Scientist: The surface this nanobody covers is a stretch of beta sheet, with its adjoining loops, on the bacterial iron-sulfur cluster assembly protein CyaY.

The target sequence is: MEETEFNTLAEATLARIERALDACAADIDYELQAGGVLELEFGDGSKIIINRHAAAREIWVAARSGGFHFRHEDGRWIGTRDGAELFEALGRLASDQAGEAVSFA

The starting nanobody is: EVQLVESGGGVVQPGGSLRLSCAASGFISDFLWMYWYRQAAGIERELIASIESGGRTYYVDSVKGRFTISRDNSENTMYLQMNSLRAEDTGLYYCATFYRSGGGFFQVWGQGTLVTVSS

The predicted pose of the binder on its target:
Amino acid sequence: MEETEFNTLAEATLARIERALDACAADIDYELQAGGVLELEFGDGSKIIINRHAAAREIWVAARSGGFHFRHEDGRWIGTRDGAELFEALGRLASDQAGEAVSFA
Amino acid sequence: EVQLVESGGGVVQPGGSLRLSCAASGFISDFLWMYWYRQAAGIERELIASIESGGRTYYVDSVKGRFTISRDNSENTMYLQMNSLRAEDTGLYYCATFYRSGGGFFQVWGQGTLVTVSS
């Protein structure tokens, strides 16, 4: 995958995450920071960081329970270690930190 | 570039204690999380504890109440106090951090320190 194609897909993915957060009832604030970093802040003050890493062609997610890396495969973002789909993984991570069910579908 | 060096691993009897250290070069105020992971033989690395920049801590159930993560900003060092050690705590212990540098985020791992709990 060329870097330009990765950047296009990653930007679309971050925008989809933002739309899901706008529709979400949970108390989650977000801010798009310099360098294309999406920072989520939960009601308890904890955070999730979602960052695109162009050199690796990956989306990186840092959460309370660890760091996770996702690679694009056949129209989906798949965890490089566990094979988890990005939006399912974000749902689990955000639900843990929000203390209520959160879906990014 | 941040580098992490673990120390404090060793051989200890069940019920014993160890204190692991993770020394970070160059910064501590720019990190978002610092993590302790462990890896037993034949198993993938598992997160066991984390501390975020604001001091909030998290522990997995298997170590909660026995392990304590802490940090000392004046020495750029994170610690893992491990009490009531069990044979299943044997493994290679890594620290990791997720930090901001130069407009991006990076993840770096230490090389690991070995903990052996045997009678």

Colleague: Numbering runs sequentially along each chain, without an antibody scheme. All structures and binding outcomes here are computed rather than measured.

Scientist: The first step pairs Trp33Tyr in CDR1 with Ser50Gln in CDR2. The tryptophan rests on target Ala62, Ala63 and Arg64, and the serine hydrogen-bonds to that arginine's backbone. What happens?

Colleague: Predicted binding is greatly reduced, so the start remains the parent sequence. No reliable pose emerges, and neither mutation can be blamed individually.

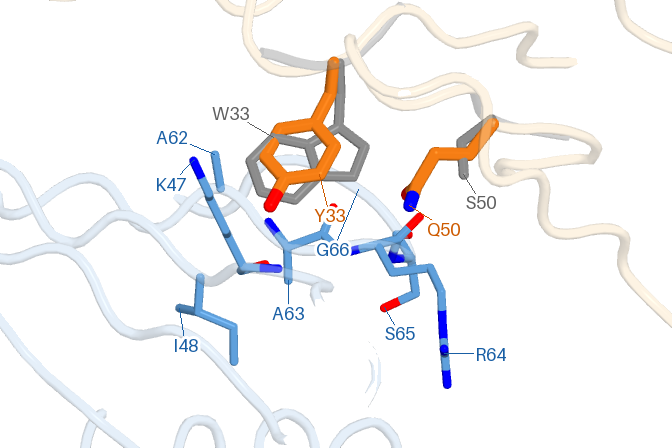
Trp33Tyr and Ser50Gln are overlaid on the parent pose near target Ala62, Ala63 and Arg64, with old side chains gray, new ones orange and target residues blue. Only one of the repeated predictions is pictured each time, with dashes for its possible hydrogen bonds; a bond that most other predictions lack is treated as absent in the text.

Scientist: What about Phe105Tyr with Phe106Asp in CDR3? Phe105 lies against target Val37, Ile49 and Asn51, while Phe106 only grazes target Trp60.

Colleague: The pair is predicted to be helpful and is carried forward. Tyr105 keeps that packing and adds a backbone hydrogen bond to Asn51, while Asp106 bonds to target His53. Binder Glu52 also gains a bond to the target's Lys47 backbone. Trading an underused ring for a polar partner may help, though the mutations aren't separated.

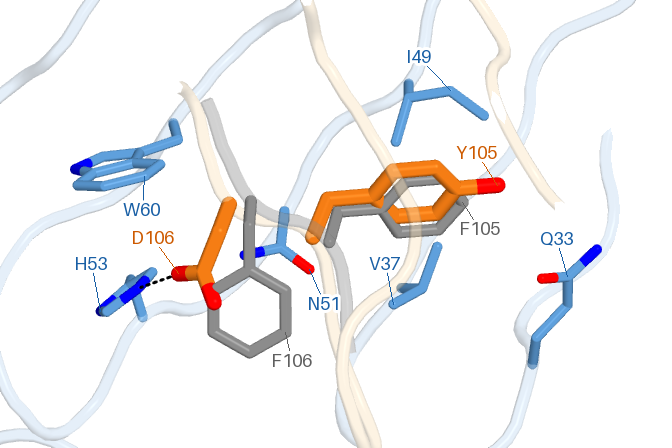
Phe105Tyr and Phe106Asp are shown with target Val37, Ile49, Asn51, His53 and Trp60.

Scientist: And Trp33Met with Tyr58His? The tryptophan covers target Ala62 through Arg64, and Tyr58 in CDR2 leans on target Arg64 and Ser65.

Colleague: This variant underperforms in silico and is dropped. Met33 hardly reaches the tryptophan's partners, His58 keeps only Arg64, and binder Glu52 loses its bond. The smaller side chains probably cover this patch less well.

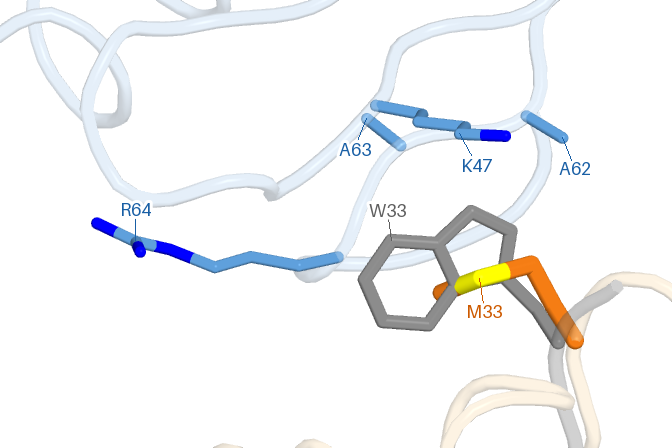
Trp33Met is shown beside target Lys47, Ala62, Ala63 and Arg64.

Scientist: Arg56 in CDR2 bonds to the target's Asp44 backbone and touches its Gly45 and Ser46. How does Arg56Tyr fare?

Colleague: It is expected to be a weaker binder, so arginine stays. Tyrosine sits against Asp44 and Ser46 without the hydrogen bond. Binder Trp33 gains one to the target's Lys47 backbone, but that apparently cannot replace arginine's long, flexible donor.

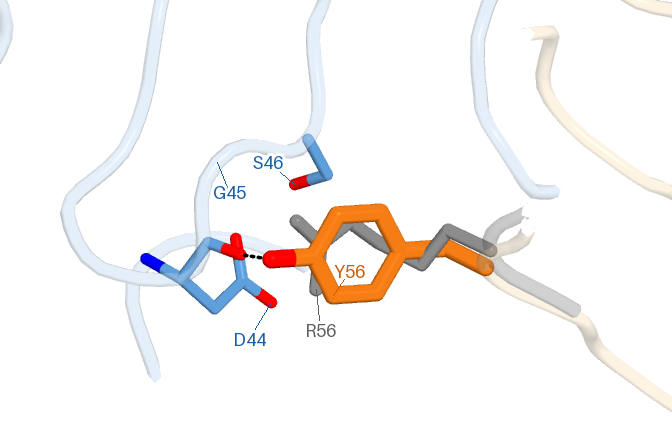
Arg56Tyr is shown with target Asp44, Gly45 and Ser46.

Scientist: Phe98 in CDR3 packs against target Trp60 and Ala62. What does Phe98Tyr do?

Colleague: Predicted binding is improved, and the mutation joins the parent sequence. Tyr98 keeps both contacts, reaches target Gly67 and hydrogen-bonds to target His69, which binder Gln107 releases. The hydroxyl seems to add a polar anchor without sacrificing ring packing.

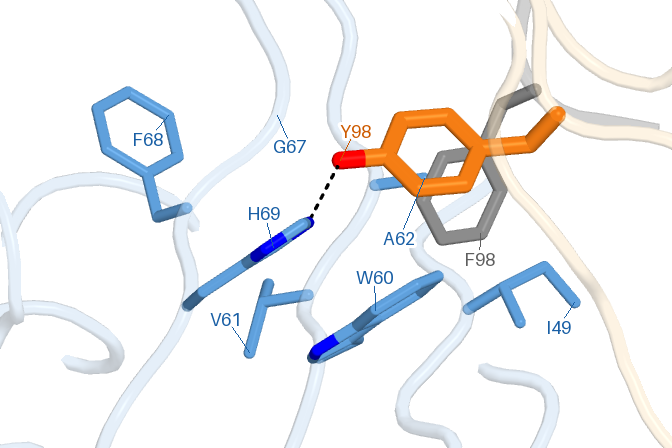
Phe98Tyr is shown among target Trp60, Ala62, Gly67 and His69.

Scientist: Suppose Trp33Met comes alone, replacing the ring over target Ala62, Ala63 and Arg64?

Colleague: Here it is predicted to be neutral, and it isn't kept. Methionine contacts just Ala63, and binder Arg100 loses a bond to the target's Ala34 backbone. The contacts don't explain why those losses are tolerated.

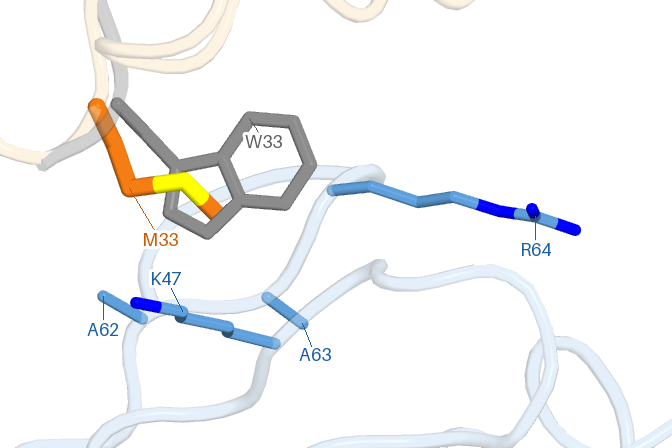
Trp33Met is shown near target Lys47, Ala62, Ala63 and Arg64.

Scientist: Glu52Asp shortens the CDR2 residue that bonds to the target's Lys47 backbone. With what result?

Colleague: It outperforms the parent sequence in silico and replaces it. Yet Asp52 loses that bond and merely brushes target Ser46, so the contacts offer no clear reason.

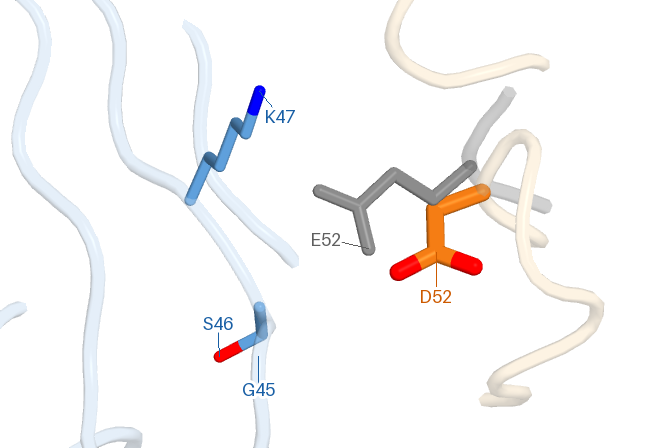
Glu52Asp is shown beside target Gly45, Ser46 and Lys47.

Scientist: Gly104 in CDR3 makes only glancing contact with target Val37 and Asn51. What comes of Gly104Ile?

Colleague: Predicted binding is essentially unchanged, and glycine stays. Isoleucine settles against target Gly35, Val37 and His53. Perhaps the added packing is offset by the cost of fitting a branched residue into the loop.

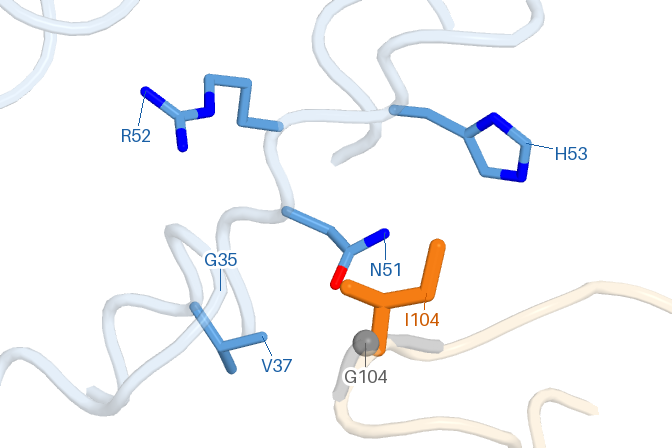
Gly104Ile is shown with target Gly35, Val37, Asn51 and His53.

Scientist: The next step combines Tyr58Phe and Tyr105Thr. Tyr58 touches target Arg64 and Ser65, while Tyr105 covers target Val37 and Ile49 and bonds through its backbone to target Asn51.

Colleague: Together they are predicted to be strongly deleterious, and both are discarded. The complex has no dependable pose. Losing the ring over the hydrophobic patch is a plausible cause, but the missing hydroxyl at 58 could also matter.

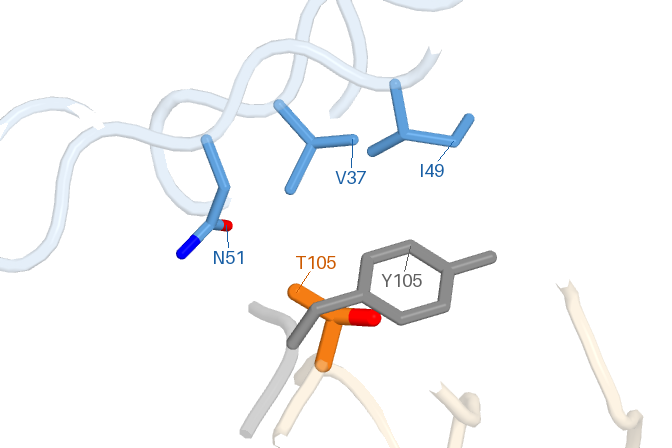
Tyr105Thr is overlaid on the parent pose near target Val37, Ile49 and Asn51.

Scientist: How about Gly103Ser, where CDR3 skims target Ala34, Gly35 and Val37?

Colleague: It is predicted to be harmless but brings no advantage, so it isn't adopted. Serine rests on Ala34, and the backbone of binder Arg45 gains a bond to target Arg81. These peripheral contacts appear to add little.

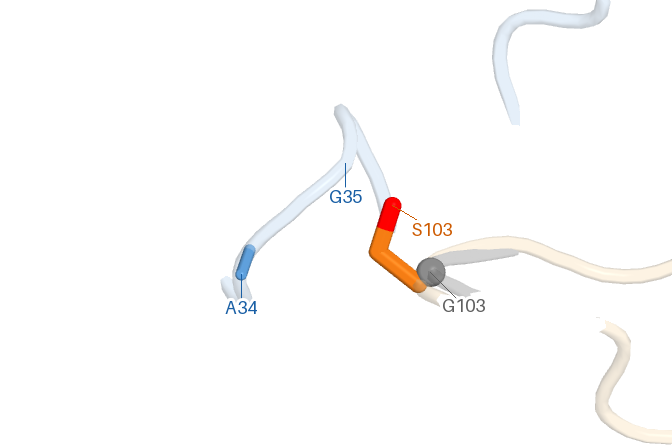
Gly103Ser is shown next to target Ala34 and Gly35.

Scientist: Leu32 in CDR1 sits against target Ile49. What happens with Leu32Asn?

Colleague: This is expected to be a stronger binder and becomes the parent sequence. Asn32 still touches Ile49. In the nanobody framework, Glu44 forms a salt bridge with target Arg81, and the Arg45 backbone bonds to the same residue. The benefit may be indirect, through a small shift in how the nanobody sits.

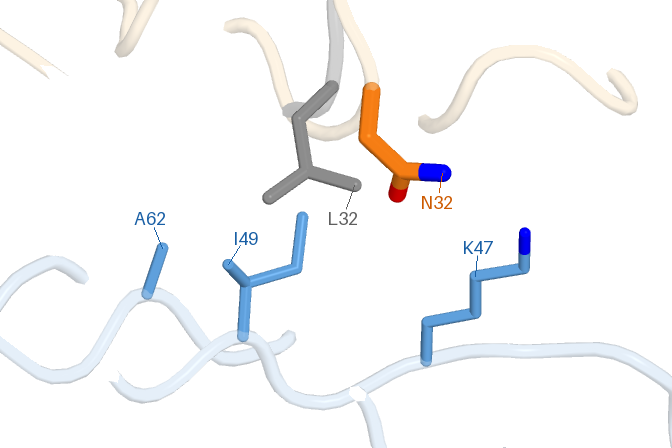
Leu32Asn is shown with target Lys47, Ile49 and Ala62.

Scientist: Now take Trp33Met with Tyr105Val. Trp33 bonds to the target's Lys47 backbone and lies on its Ala63 and Arg64, while Tyr105 covers its Val37 and Ile49.

Colleague: Predicted binding is sharply reduced, and neither is kept. Met33 touches target Ala62 and Ala63 without the bond. Val105 contacts Val37 and target Asn51, with a backbone bond to the latter, but leaves Ile49. Binder Asn32 leaves Ile49 too, as binder Phe31 moves in. Removing both large rings probably unsettles the fit.

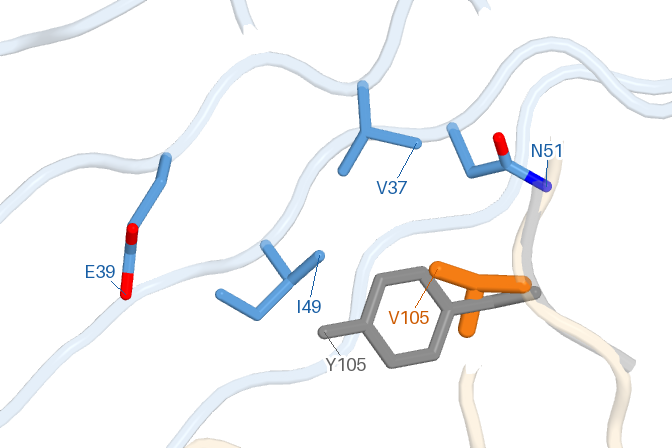
Tyr105Val is shown among target Val37, Glu39, Ile49 and Asn51.

Scientist: Tyr35 in CDR1 bonds to the backbone of target Ala63 and Gly66, and also rests on that glycine. What about Tyr35Phe?

Colleague: The mutation is predicted to be harmful, so tyrosine stays. Phenylalanine retains the packing but loses the hydrogen bonds. Since only the hydroxyl is removed, its hold on the target backbone is the likely difference.

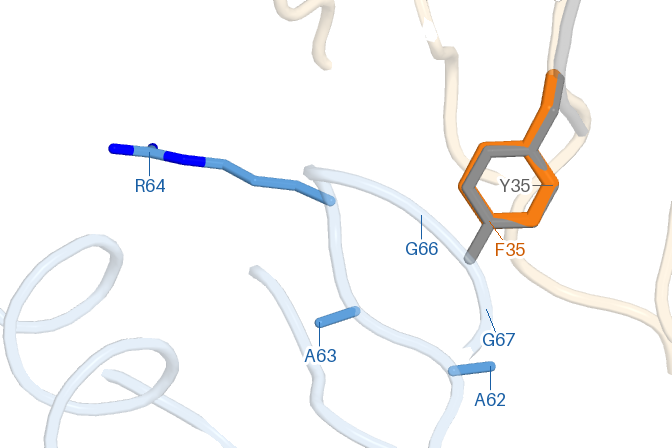
Tyr35Phe is shown near target Ala63, Arg64 and Gly66.

Scientist: And Trp33Glu with Ser50His? The tryptophan engages target Lys47, Ala63 and Arg64, and the serine bonds to the Arg64 backbone.

Colleague: The variant underperforms badly in silico and is set aside. Its placement is too uncertain to read contacts from. A charge replacing a packed ring could be costly, as could crowding at 50.

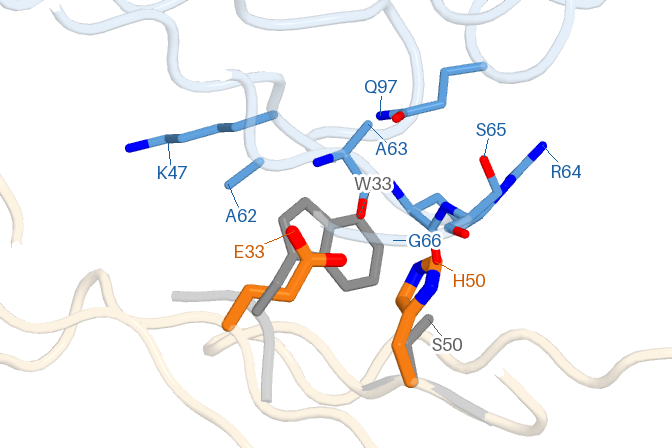
Trp33Glu and Ser50His are overlaid on the parent pose near target Lys47, Ala63, Arg64 and Ser65.

Scientist: Gln107 in CDR3 lies against target Trp60. How does Gln107Tyr do?

Colleague: It is expected to be a much weaker binder, so glutamine remains. There is no trustworthy pose, but a rigid ring may not fit where the slimmer, flexible glutamine does.

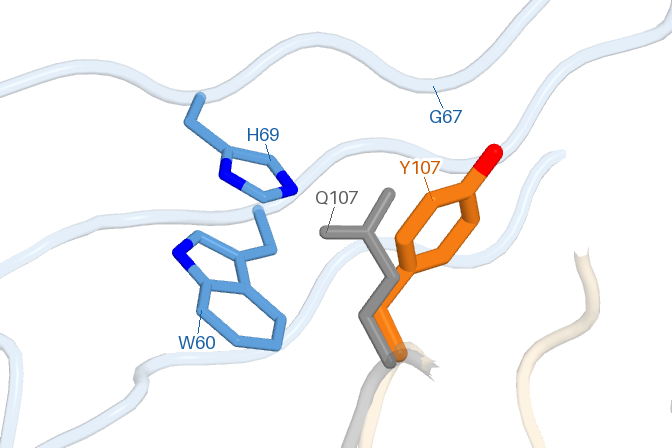
Gln107Tyr is overlaid on the parent pose beside target Trp60, Gly67 and His69.

Scientist: What of Ser50Pro alone, at the serine that bonds to the target's Arg64 backbone?

Colleague: It is predicted to be very harmful and is rejected. No convincing complex results. Proline cannot donate a hydrogen bond and may distort the nanobody's strand. The glutamine and histidine variants also fit a need for a small donor here, although both alter position 33 as well.

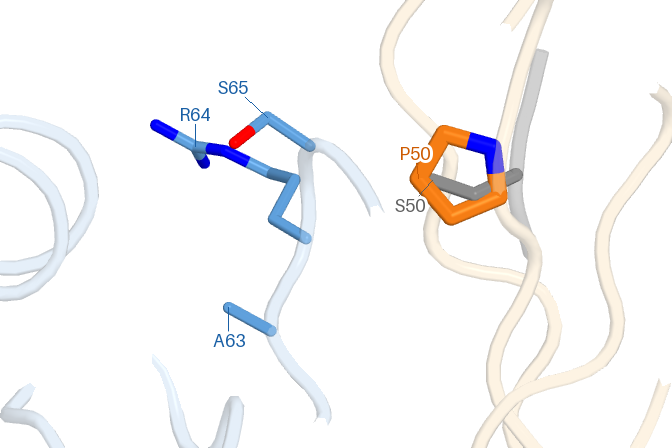
Ser50Pro is overlaid on the parent pose near target Ala63, Arg64 and Ser65.

Scientist: How does Trp33Met alone fare in this parent sequence, where tryptophan bonds to the target's Lys47 backbone and covers its Ala63 and Arg64?

Colleague: Predicted binding is reduced, and tryptophan stays. Methionine holds only Arg64, while binder Asn32 loses target Ile49 and binder Arg45 loses target Arg81. Where this mutation is neutral, in the earlier parent sequence, tryptophan lacks the Lys47 bond, so there may now be more to lose.

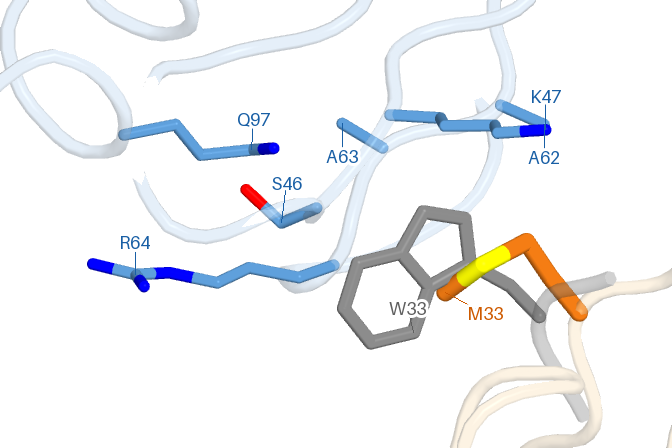
Trp33Met is shown with target Ser46, Lys47, Ala63 and Arg64.

Scientist: Which design is best overall?

Colleague: The one carrying Leu32Asn, Glu52Asp, Phe98Tyr, Phe105Tyr and Phe106Asp, whose predicted binding is greatly improved over the start, with a confidently modelled interface.

Its sequence is: EVQLVESGGGVVQPGGSLRLSCAASGFISDFNWMYWYRQAAGIERELIASIDSGGRTYYVDSVKGRFTISRDNSENTMYLQMNSLRAEDTGLYYCATYYRSGGGYDQVWGQGTLVTVSS

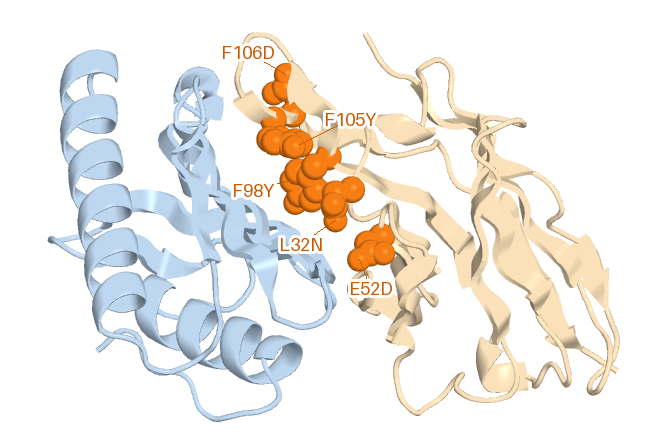
The whole final complex shows the target in pale blue and the binder in pale orange, with side chains that differ from the start as orange spheres.

Scientist: So what does this target want from a binder?

Colleague: The predictions favor hydrogen bonds to its exposed backbone, supplied by binder Trp33, Tyr35, Ser50 and Arg56. They also favor aromatic rings on the sheet, with binder Tyr105 over target Val37 and Ile49, and binder Tyr98 against target Trp60 and Ala62. The target's histidines take polar partners, Tyr98 for His69 and Asp106 for His53. Short polar residues are preferred at binder positions 32 and 52, for less clear reasons.

They argue against removing the binder's hydroxyl at 35, putting proline or probably anything bulky at 50, and placing tyrosine at 56 or 107. Shrinking Trp33 is risky, as is shrinking Tyr105, though the evidence there comes only from paired mutations. Extra packing at 103 or 104 brings no predicted gain.